# Interface edits in a minibinder against Leishmania Rce1

The starting design is a 63-residue helical minibinder that rests against Rce1, an intramembrane prenyl-peptidase from Leishmania, mainly through its first and third helices.

Target sequence: MCCLVSGTYLAFGTAPPRTVQRQSTLLRPVIRSSVSTLLLFAGPIAEACHLGTFDTPESTFLLWRNYVICPIGEELFYRGVLFSLLHRRSSAARIFVSAFLFSLSHIHHLVSMACDAYRNCEDKGVAGNDRDEKERACWRSAGHAMCGIFVFTALFGLLSGYYYEHVCERSIIAIAAAHALCNAIGPPEFTVLRSRHFTAREKVASAAIYVAGIVGWAWTLLRY

Starting binder: MTRRELKRFLYKIYRRVVRSEFFGDYYGSDSSLVSDISSSMSSGELFDLIEKIMDKYDEKEKK

Predicted structure:
């Protein structure tokens, strides 16, 4: 869907020629987005390596869809097309609006997660025997699930929009590469830090790598 | 099965469930086991279950 709509718009739309002509073919934007994103996720990467939990999709089609087709299509629309439509707005406005709309495009998943969280809470019973309190607790569980996904997708949208405007010279390929990396790594889990079955040495190392990665990522953004 | 192998197995399932929960059908799991788990419990509940499994394993090894 996003690929077809974006391709049609960019091919036949009224987007300013400058926006289309600013697509970079240089390797530098891809290296910038990839290095910064790997630093941002250094903690989760180190954690997954330590645990041996990295996995690949079972099929070549899912690998192609998840890491090439969908990232490119989504970034074409949410940065290529939407930024063109918002060309008269400030960079901040373009970044925030595109991030918000990117999160909203997941509405069917957000609703599904909320329904599952409510049902699972209702099925197992919650603290308190009051029917009204149980119902409020289940709605709170649904709200947390929905809010969590919305926040993390919005954070990615902000990251991708910032990369597009300020780091990657408006290269769709560069921000699609960062998107694919985020999809491959997934949200931070903090498993070593949260579990009681890891030593204090392991926890300190994990925390240090998480912090160093975020600091390193922030540093690269200041230097670009 | 060693302690290290058990942790790897359990936390691999956990990571797959977290990914299925976060990405849903859009980038979802290709495993029916992971899909069934993610629809019947949250990743937090799975994490607590894994902690209890490791507690039991450690108790058994102390005997």
């Amino acid at each position: 869907m996003c690929c077809l709509v974006s391709g049609t718009y960019l091919a036949f739309g009224t987007a300013p020629p400058r926006t289309v002509q600013r697509q970079s073919t240089l390797l530098r934007p891809v290296i910038r987005s990839s290095v910064s994103t790997l630093l941002l996720f250094a903690g989760p990467i180190a954690e997954a390596c330590h645990l041996g939990t990295f996995d690949t999709p079972e099929s070549t089609f899912l690998l192609w869809r998840n890491y090439v087709i969908c990232p490119i299509g989504e970034e074409l629309f949410y940065r290529g097309v939407l930024f063109s439509l918002l060309h008269r707005r400030s960079s901040a406005a373009r970044i925030f609006v595109s991030a918000f709309l990117f999160s909203l495009s997941h509405i069917h998943h957000l609703v599904s997660m909320a329904c599952d969280a409510y049902r699972n809470c209702e099925d197992k019973g919650v603290a308190g025997n009051d029917r009204d309190e149980k119902e409020r607790a289940c709605w709170r569980s649904a709200g947390h699930a929905m809010c969590g996904i919305f926040v993390f997708t919005a954070l990615f949208g902000l990251l991708s929009g910032y990369y597009y405007e300020h780091v990657c010279e408006r290269s769709i390929i560069a921000i699609a590469a960062a998107h694919a990396l985020c999809n491959a790594i997934g949200p931070p889990e903090f498993t070593v830090l949260r579990s009681r079955h890891f030593t204090a040495r392991e926890k300190v190392a994990s925390a240090a790598i998480y912090v160093a990665g975020i600091v390193g990522w922030a540093w690269t953004l200041l230097r670009y | 099965m060693t302690r290290r192998e058990l942790k790897r197995f359990l936390y691999k399932i956990y990571r797959r469930v977290v990914r299925s929960e976060f990405f849903g059908d859009y980038y979802g799991s290709d495993s029916s086991l992971v899909s069934d788990i993610s629809s019947s419990m949250s990743s937090g509940e799975l994490f607590d279950l894994i902690e209890k499994i490791m507690d039991k394993y450690d108790e058994k090894e102390k005997k």

Helix 1 sets Y11 against target T191 and F198, pairs R15 with target E189, and places F22 against target I149, F152 and P187. The following loop reaches target R65 and N66, while F47, E51 and D55 of helix 3 line target residues 194–197. Throughout, residues belong to the binder unless labelled as the target's.

All structures and binding effects come from a computational model, so they are plausible estimates rather than measurements. Each step edits the parent, the best design up to that point.

## Step 1: R3V+Y11D+D30A+E51D

Predicted affinity decreases sharply. The variant cannot be placed reliably, so its contacts are unknown. Removing the Y11 ring and shortening E51, which bonds to target S195 and R196, may weaken two anchors at once.

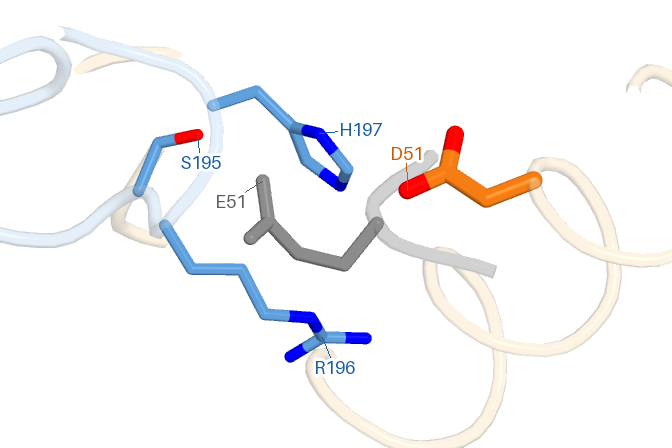
E51D, overlaid on the parent's pose near target S195, R196 and H197, with the old side chain gray, the new one orange and target residues blue. Each close-up shows one of several predicted models, with close polar atoms joined by dashes; the description keeps to bonds found in a majority of the models.

## Step 2: V18N+Y26E+D30V+F47K

These edits bring a large decrease in predicted affinity. Y26E trades contact with target C70 for a position near the acidic target E74, and F47K gives up packing against target T191 and S195. Charge repulsion and lost packing plausibly outweigh the new hydrogen bonds.

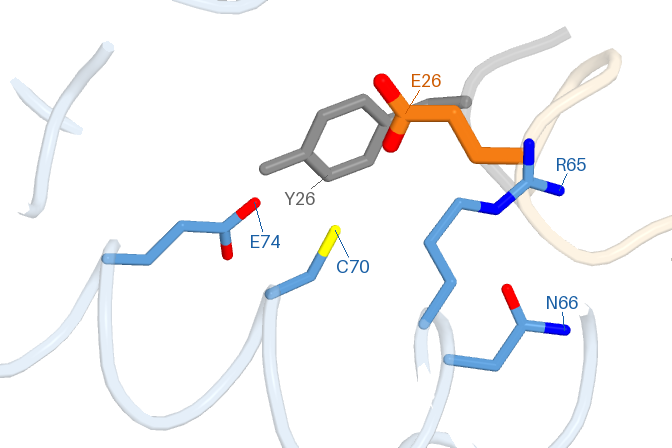
Y26E with target R65, N66, C70 and E74.

## Step 3: Y11F+Y14K+R15H+Y27E

Predicted affinity increases, and this variant becomes the parent. F11 loses the hydrogen bond to target S195 but still lies against target T191 and F198, suggesting that the hydroxyl is dispensable. K14 takes over the salt bridge to target E189, H15 hydrogen-bonds to the same residue, and E27 touches target L62. No single edit can be credited.

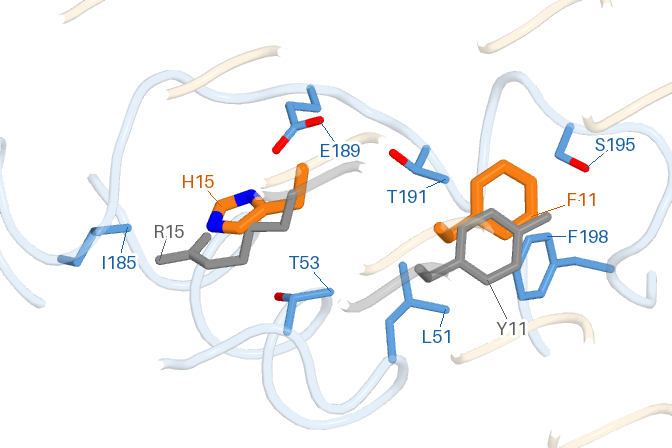
R15H+Y11F with target T53, E189, T191 and F198.

## Step 4: H15R+R16Q+E27Y+S29E

Predicted affinity is essentially unchanged, so the parent stays. Q16 keeps only a hydrogen bond to target D55, while R15 picks up the salt bridge, an exchange that may balance out.

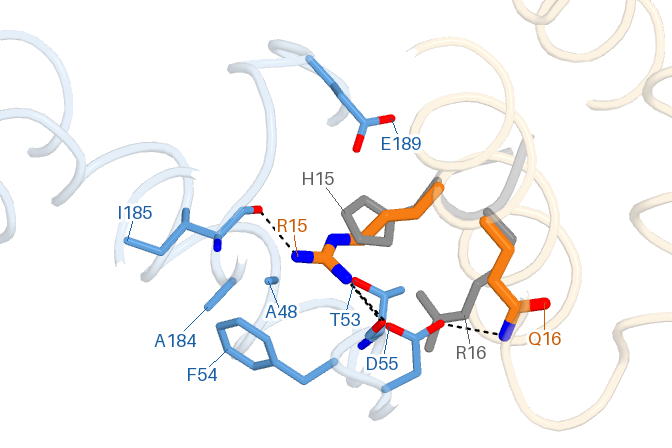
H15R+R16Q with target T53, D55, I185 and E189.

## Step 5: K12E+E21Q+F22H+E51A

This combination decreases predicted affinity. A51 loses the hydrogen bonds and salt bridge to target residues 195–197, and the more polar H22 no longer contacts target I149. Either loss could contribute.

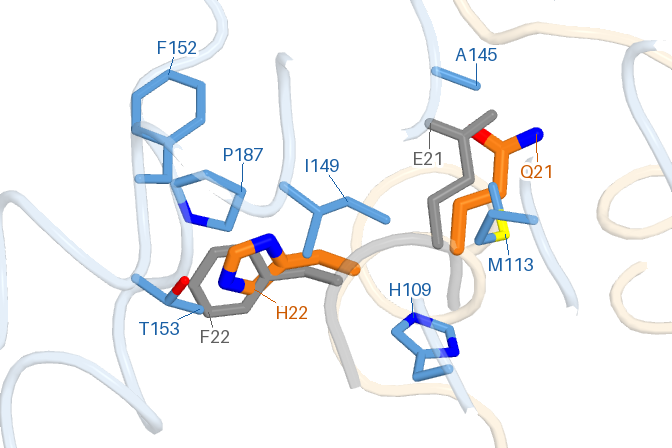
F22H+E21Q with target H109, M113, I149, F152 and P187.

## Step 6: K7E+F11N+E27L+D55E

Predicted affinity decreases. The small, polar N11 leaves target T191 and F198 for target L51, and E7 loses the hydrogen bond to the backbone of target H197. Together these probably loosen the early turns of helix 1.

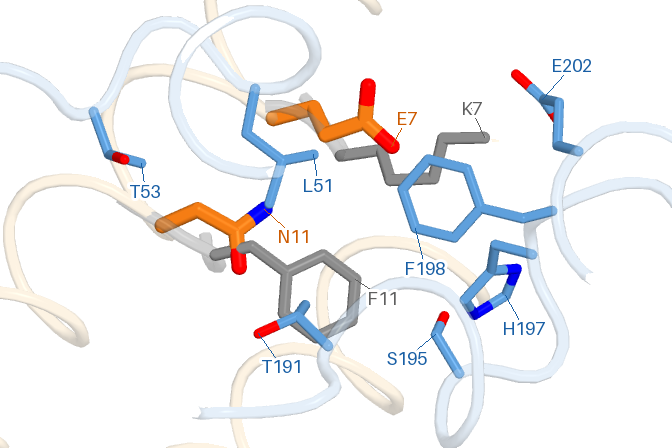
F11N+K7E with target L51, T191, H197 and F198.

## Step 7: K7L+S20E+F23S+G24M

Predicted affinity holds about level, and the edits are not kept. S23 loses contact with target N183, whereas M24 reaches target H106, H109, I149 and T153. The added packing may offset the losses at positions 7 and 23.

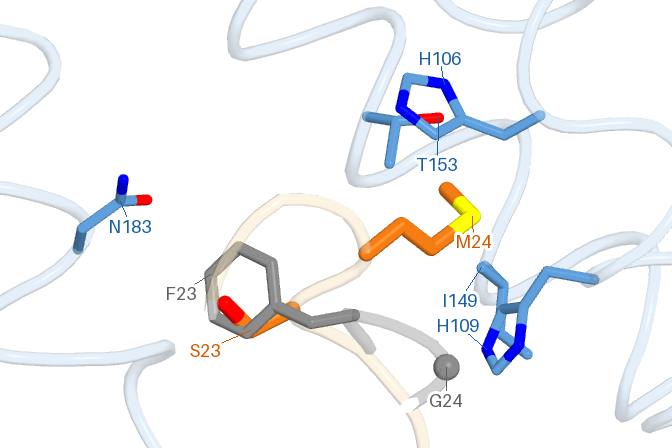
G24M+F23S, with the parent overlaid on the new pose, near target H106, H109, I149, T153 and N183.

## Step 8: K14I+S42D+G44D+E45D

The result is a decrease in predicted affinity. I14 cannot reproduce lysine's bonds to target E189 and T191, and D42 loses the hydrogen bond to target S141. New salt bridges, including one from D44 to target R194, apparently do not compensate.

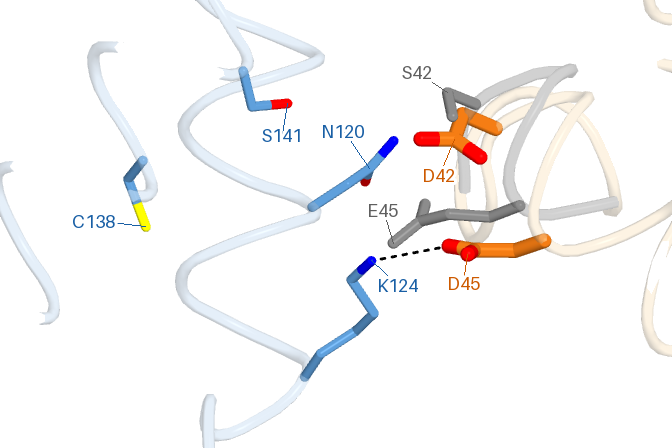
E45D+S42D with target N120, K124, C138 and S141.

## Step 9: R8K+G24F+Y26F+E51M

Predicted affinity decreases, although both new phenylalanines find packing partners. M51 still lies along target residues 195–197 but lacks glutamate's salt bridge and side-chain hydrogen bonds, and K8 loses the bond to the backbone of target H50. Extra packing seems a poor substitute for these polar links.

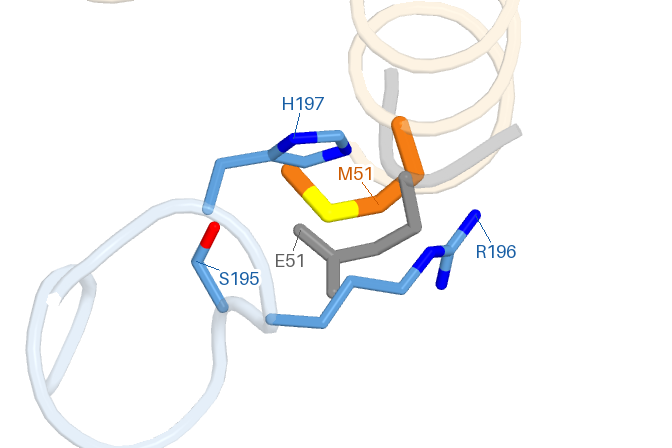
E51M with target S195, R196 and H197.

## Step 10: E21Q+M41K+S42N+D55E

A steep decrease in predicted affinity follows. In the parent, E21, S42 and D55 hydrogen-bond to target H109, S141 and H197, respectively. The variant has no dependable modelled placement, so contacts cannot explain the drop.

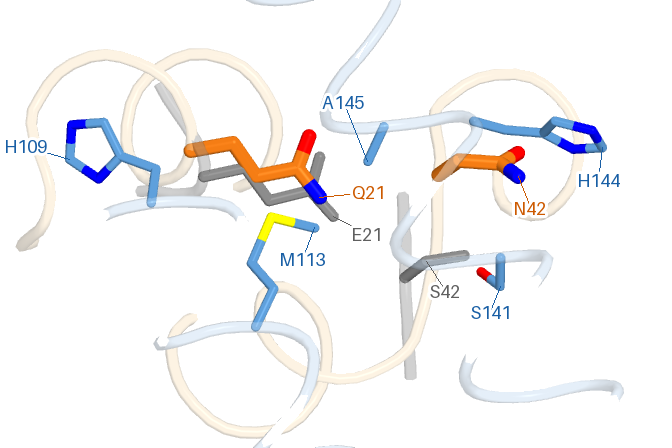
E21Q+S42N with target H109, M113 and S141.

## Step 11: K7H+R8L+G24L+F47E

Predicted affinity decreases markedly. H7 and L8 still touch the target but lose their hydrogen bonds to its backbone, while E47 exchanges ring packing for a salt bridge to target R194. That ion pair may be worth less than the contacts surrendered.

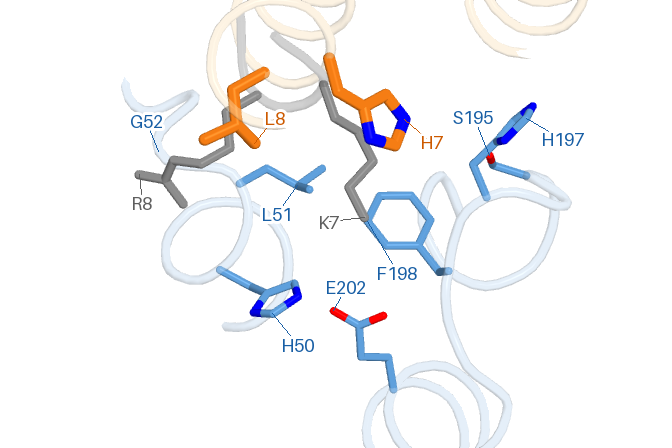
K7H+R8L with target H50, L51, H197 and F198.

## Step 12: F11L+E21N+S39A+E51D

This set greatly decreases predicted affinity. N21 and A39 lose backbone hydrogen bonds to target H109 and N120, respectively. Yet L11 and D51 retain most of the parent's interactions, so the contacts only partly account for the size of the drop.

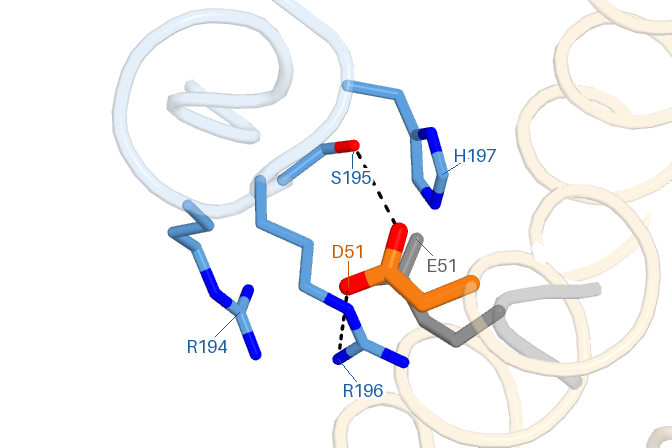
E51D with target R194, S195, R196 and H197.

## Step 13: S40E+F47H+K52E+E61Q

Predicted affinity increases, and all four edits pass into the new parent. H47 preserves ring packing against target R194 and S195. E40 and E52 only graze target K124 and R196, respectively, and Q61 makes no stable contact. Better charge complementarity may help, as may new packing by F11, H15 and F23, but the cause is not isolated.

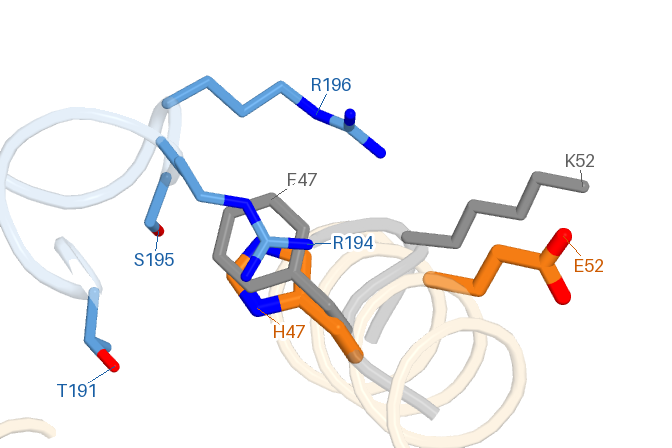
F47H+K52E with target T191, R194, S195 and R196.

## Step 14: K14H+H15R+E27Y+G44F

Here predicted affinity decreases. H14 keeps a hydrogen bond to target E189 but loses the salt bridge, and R15 turns to other partners. Y27 abandons the contacts that E27 makes in this parent with target P57, E58, L62 and Y67. These losses probably exceed the gain from F44 meeting target H144 and A145.

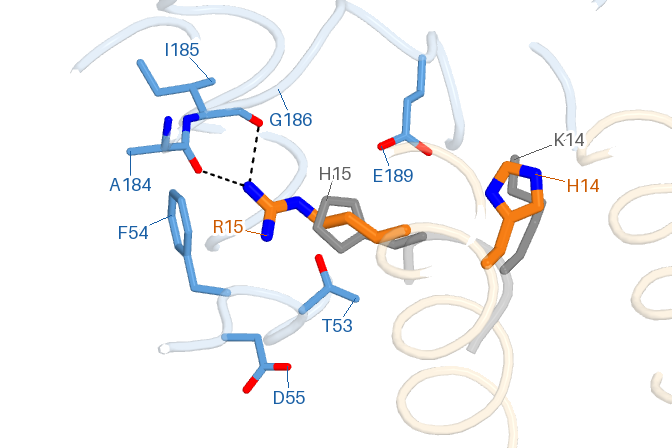
H15R+K14H with target T53, F54, A184, I185 and E189.

## Step 15: E21G+F23D+Y26V+E27L

Predicted affinity decreases substantially. D23 puts a charge where a ring rested on target N183 and G186. The loop also loses hydrogen bonds to target D55, E58 and Y67, which suggests that it is less firmly held.

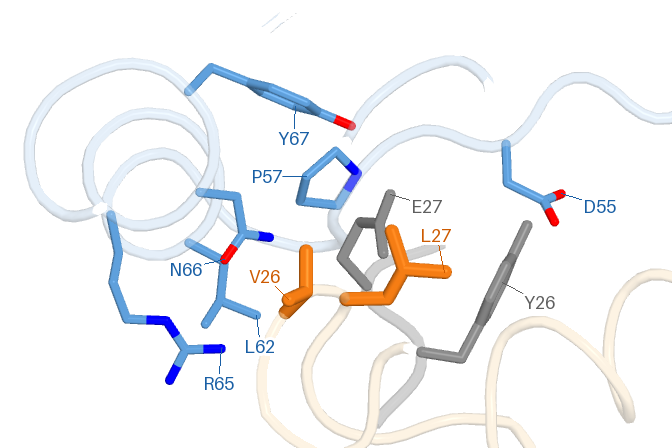
E27L+Y26V with target D55, P57, L62, N66 and Y67.

## Step 16: R8A+F11L+E27R+D30Y

The decrease in predicted affinity is large. A8 loses the bond to target H50, L11 no longer reaches target S195 or F198, and R27 retains only target L62. The penalty is probably shared between helix 1 and the loop.

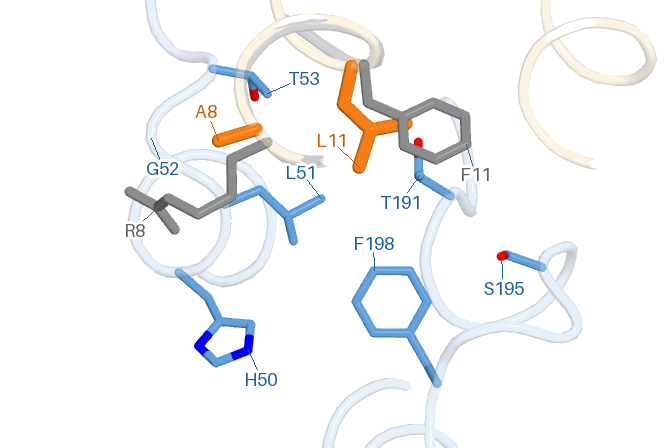
F11L+R8A with target H50, L51, T191, S195 and F198.

## Final design: Y11F+Y14K+R15H+Y27E+S40E+F47H+K52E+E61Q

The best design is that of step 13, which also carries the edits of step 3. Its predicted affinity exceeds the starting design's, and its interface is modelled with confidence.

Final binder: MTRRELKRFLFKIKHRVVRSEFFGDYEGSDSSLVSDISSEMSSGELHDLIEEIMDKYDEKQKK

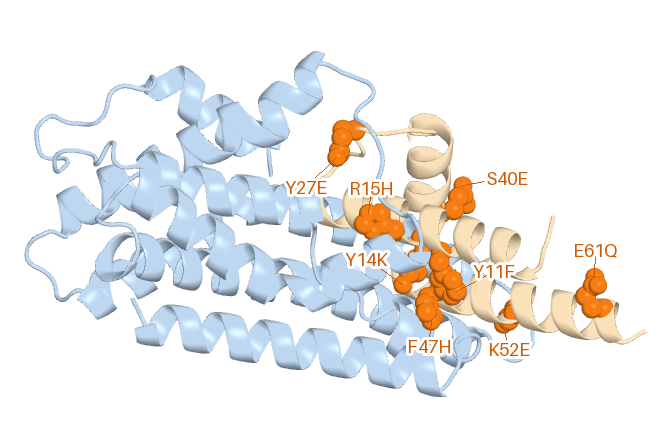
The final complex, with the target pale blue, the binder pale orange and side chains that differ from the start as orange spheres.

## What the predictions favor

Because the edits come in groups, preferences at single positions are inferences. On helix 1, the predictions favor aromatic rings at position 11, against target T191 and F198, and at position 22, against target I149, F152 and P187. They also favor K14 and H15 around target E189, and R8 reaching the backbone of target H50. In the loop, Y26 and E27 suit the polar groups of target D55, E58 and Y67, although tyrosine at 27 is tolerated in one combination.

On helix 3, the preferred pattern is a ring at position 47, either phenylalanine or histidine, with the acidic E51 and D55 facing target R196 and H197.

The changes to avoid are those seen only alongside lower predicted affinity, notably non-aromatic residues at 11, lysine or glutamate at 47, a shorter or uncharged side chain at 51, and the tested replacements of R8, K14, E21 and Y26. Added hydrophobic bulk at 24 or 44 creates contacts, but no variant carrying it increases predicted affinity.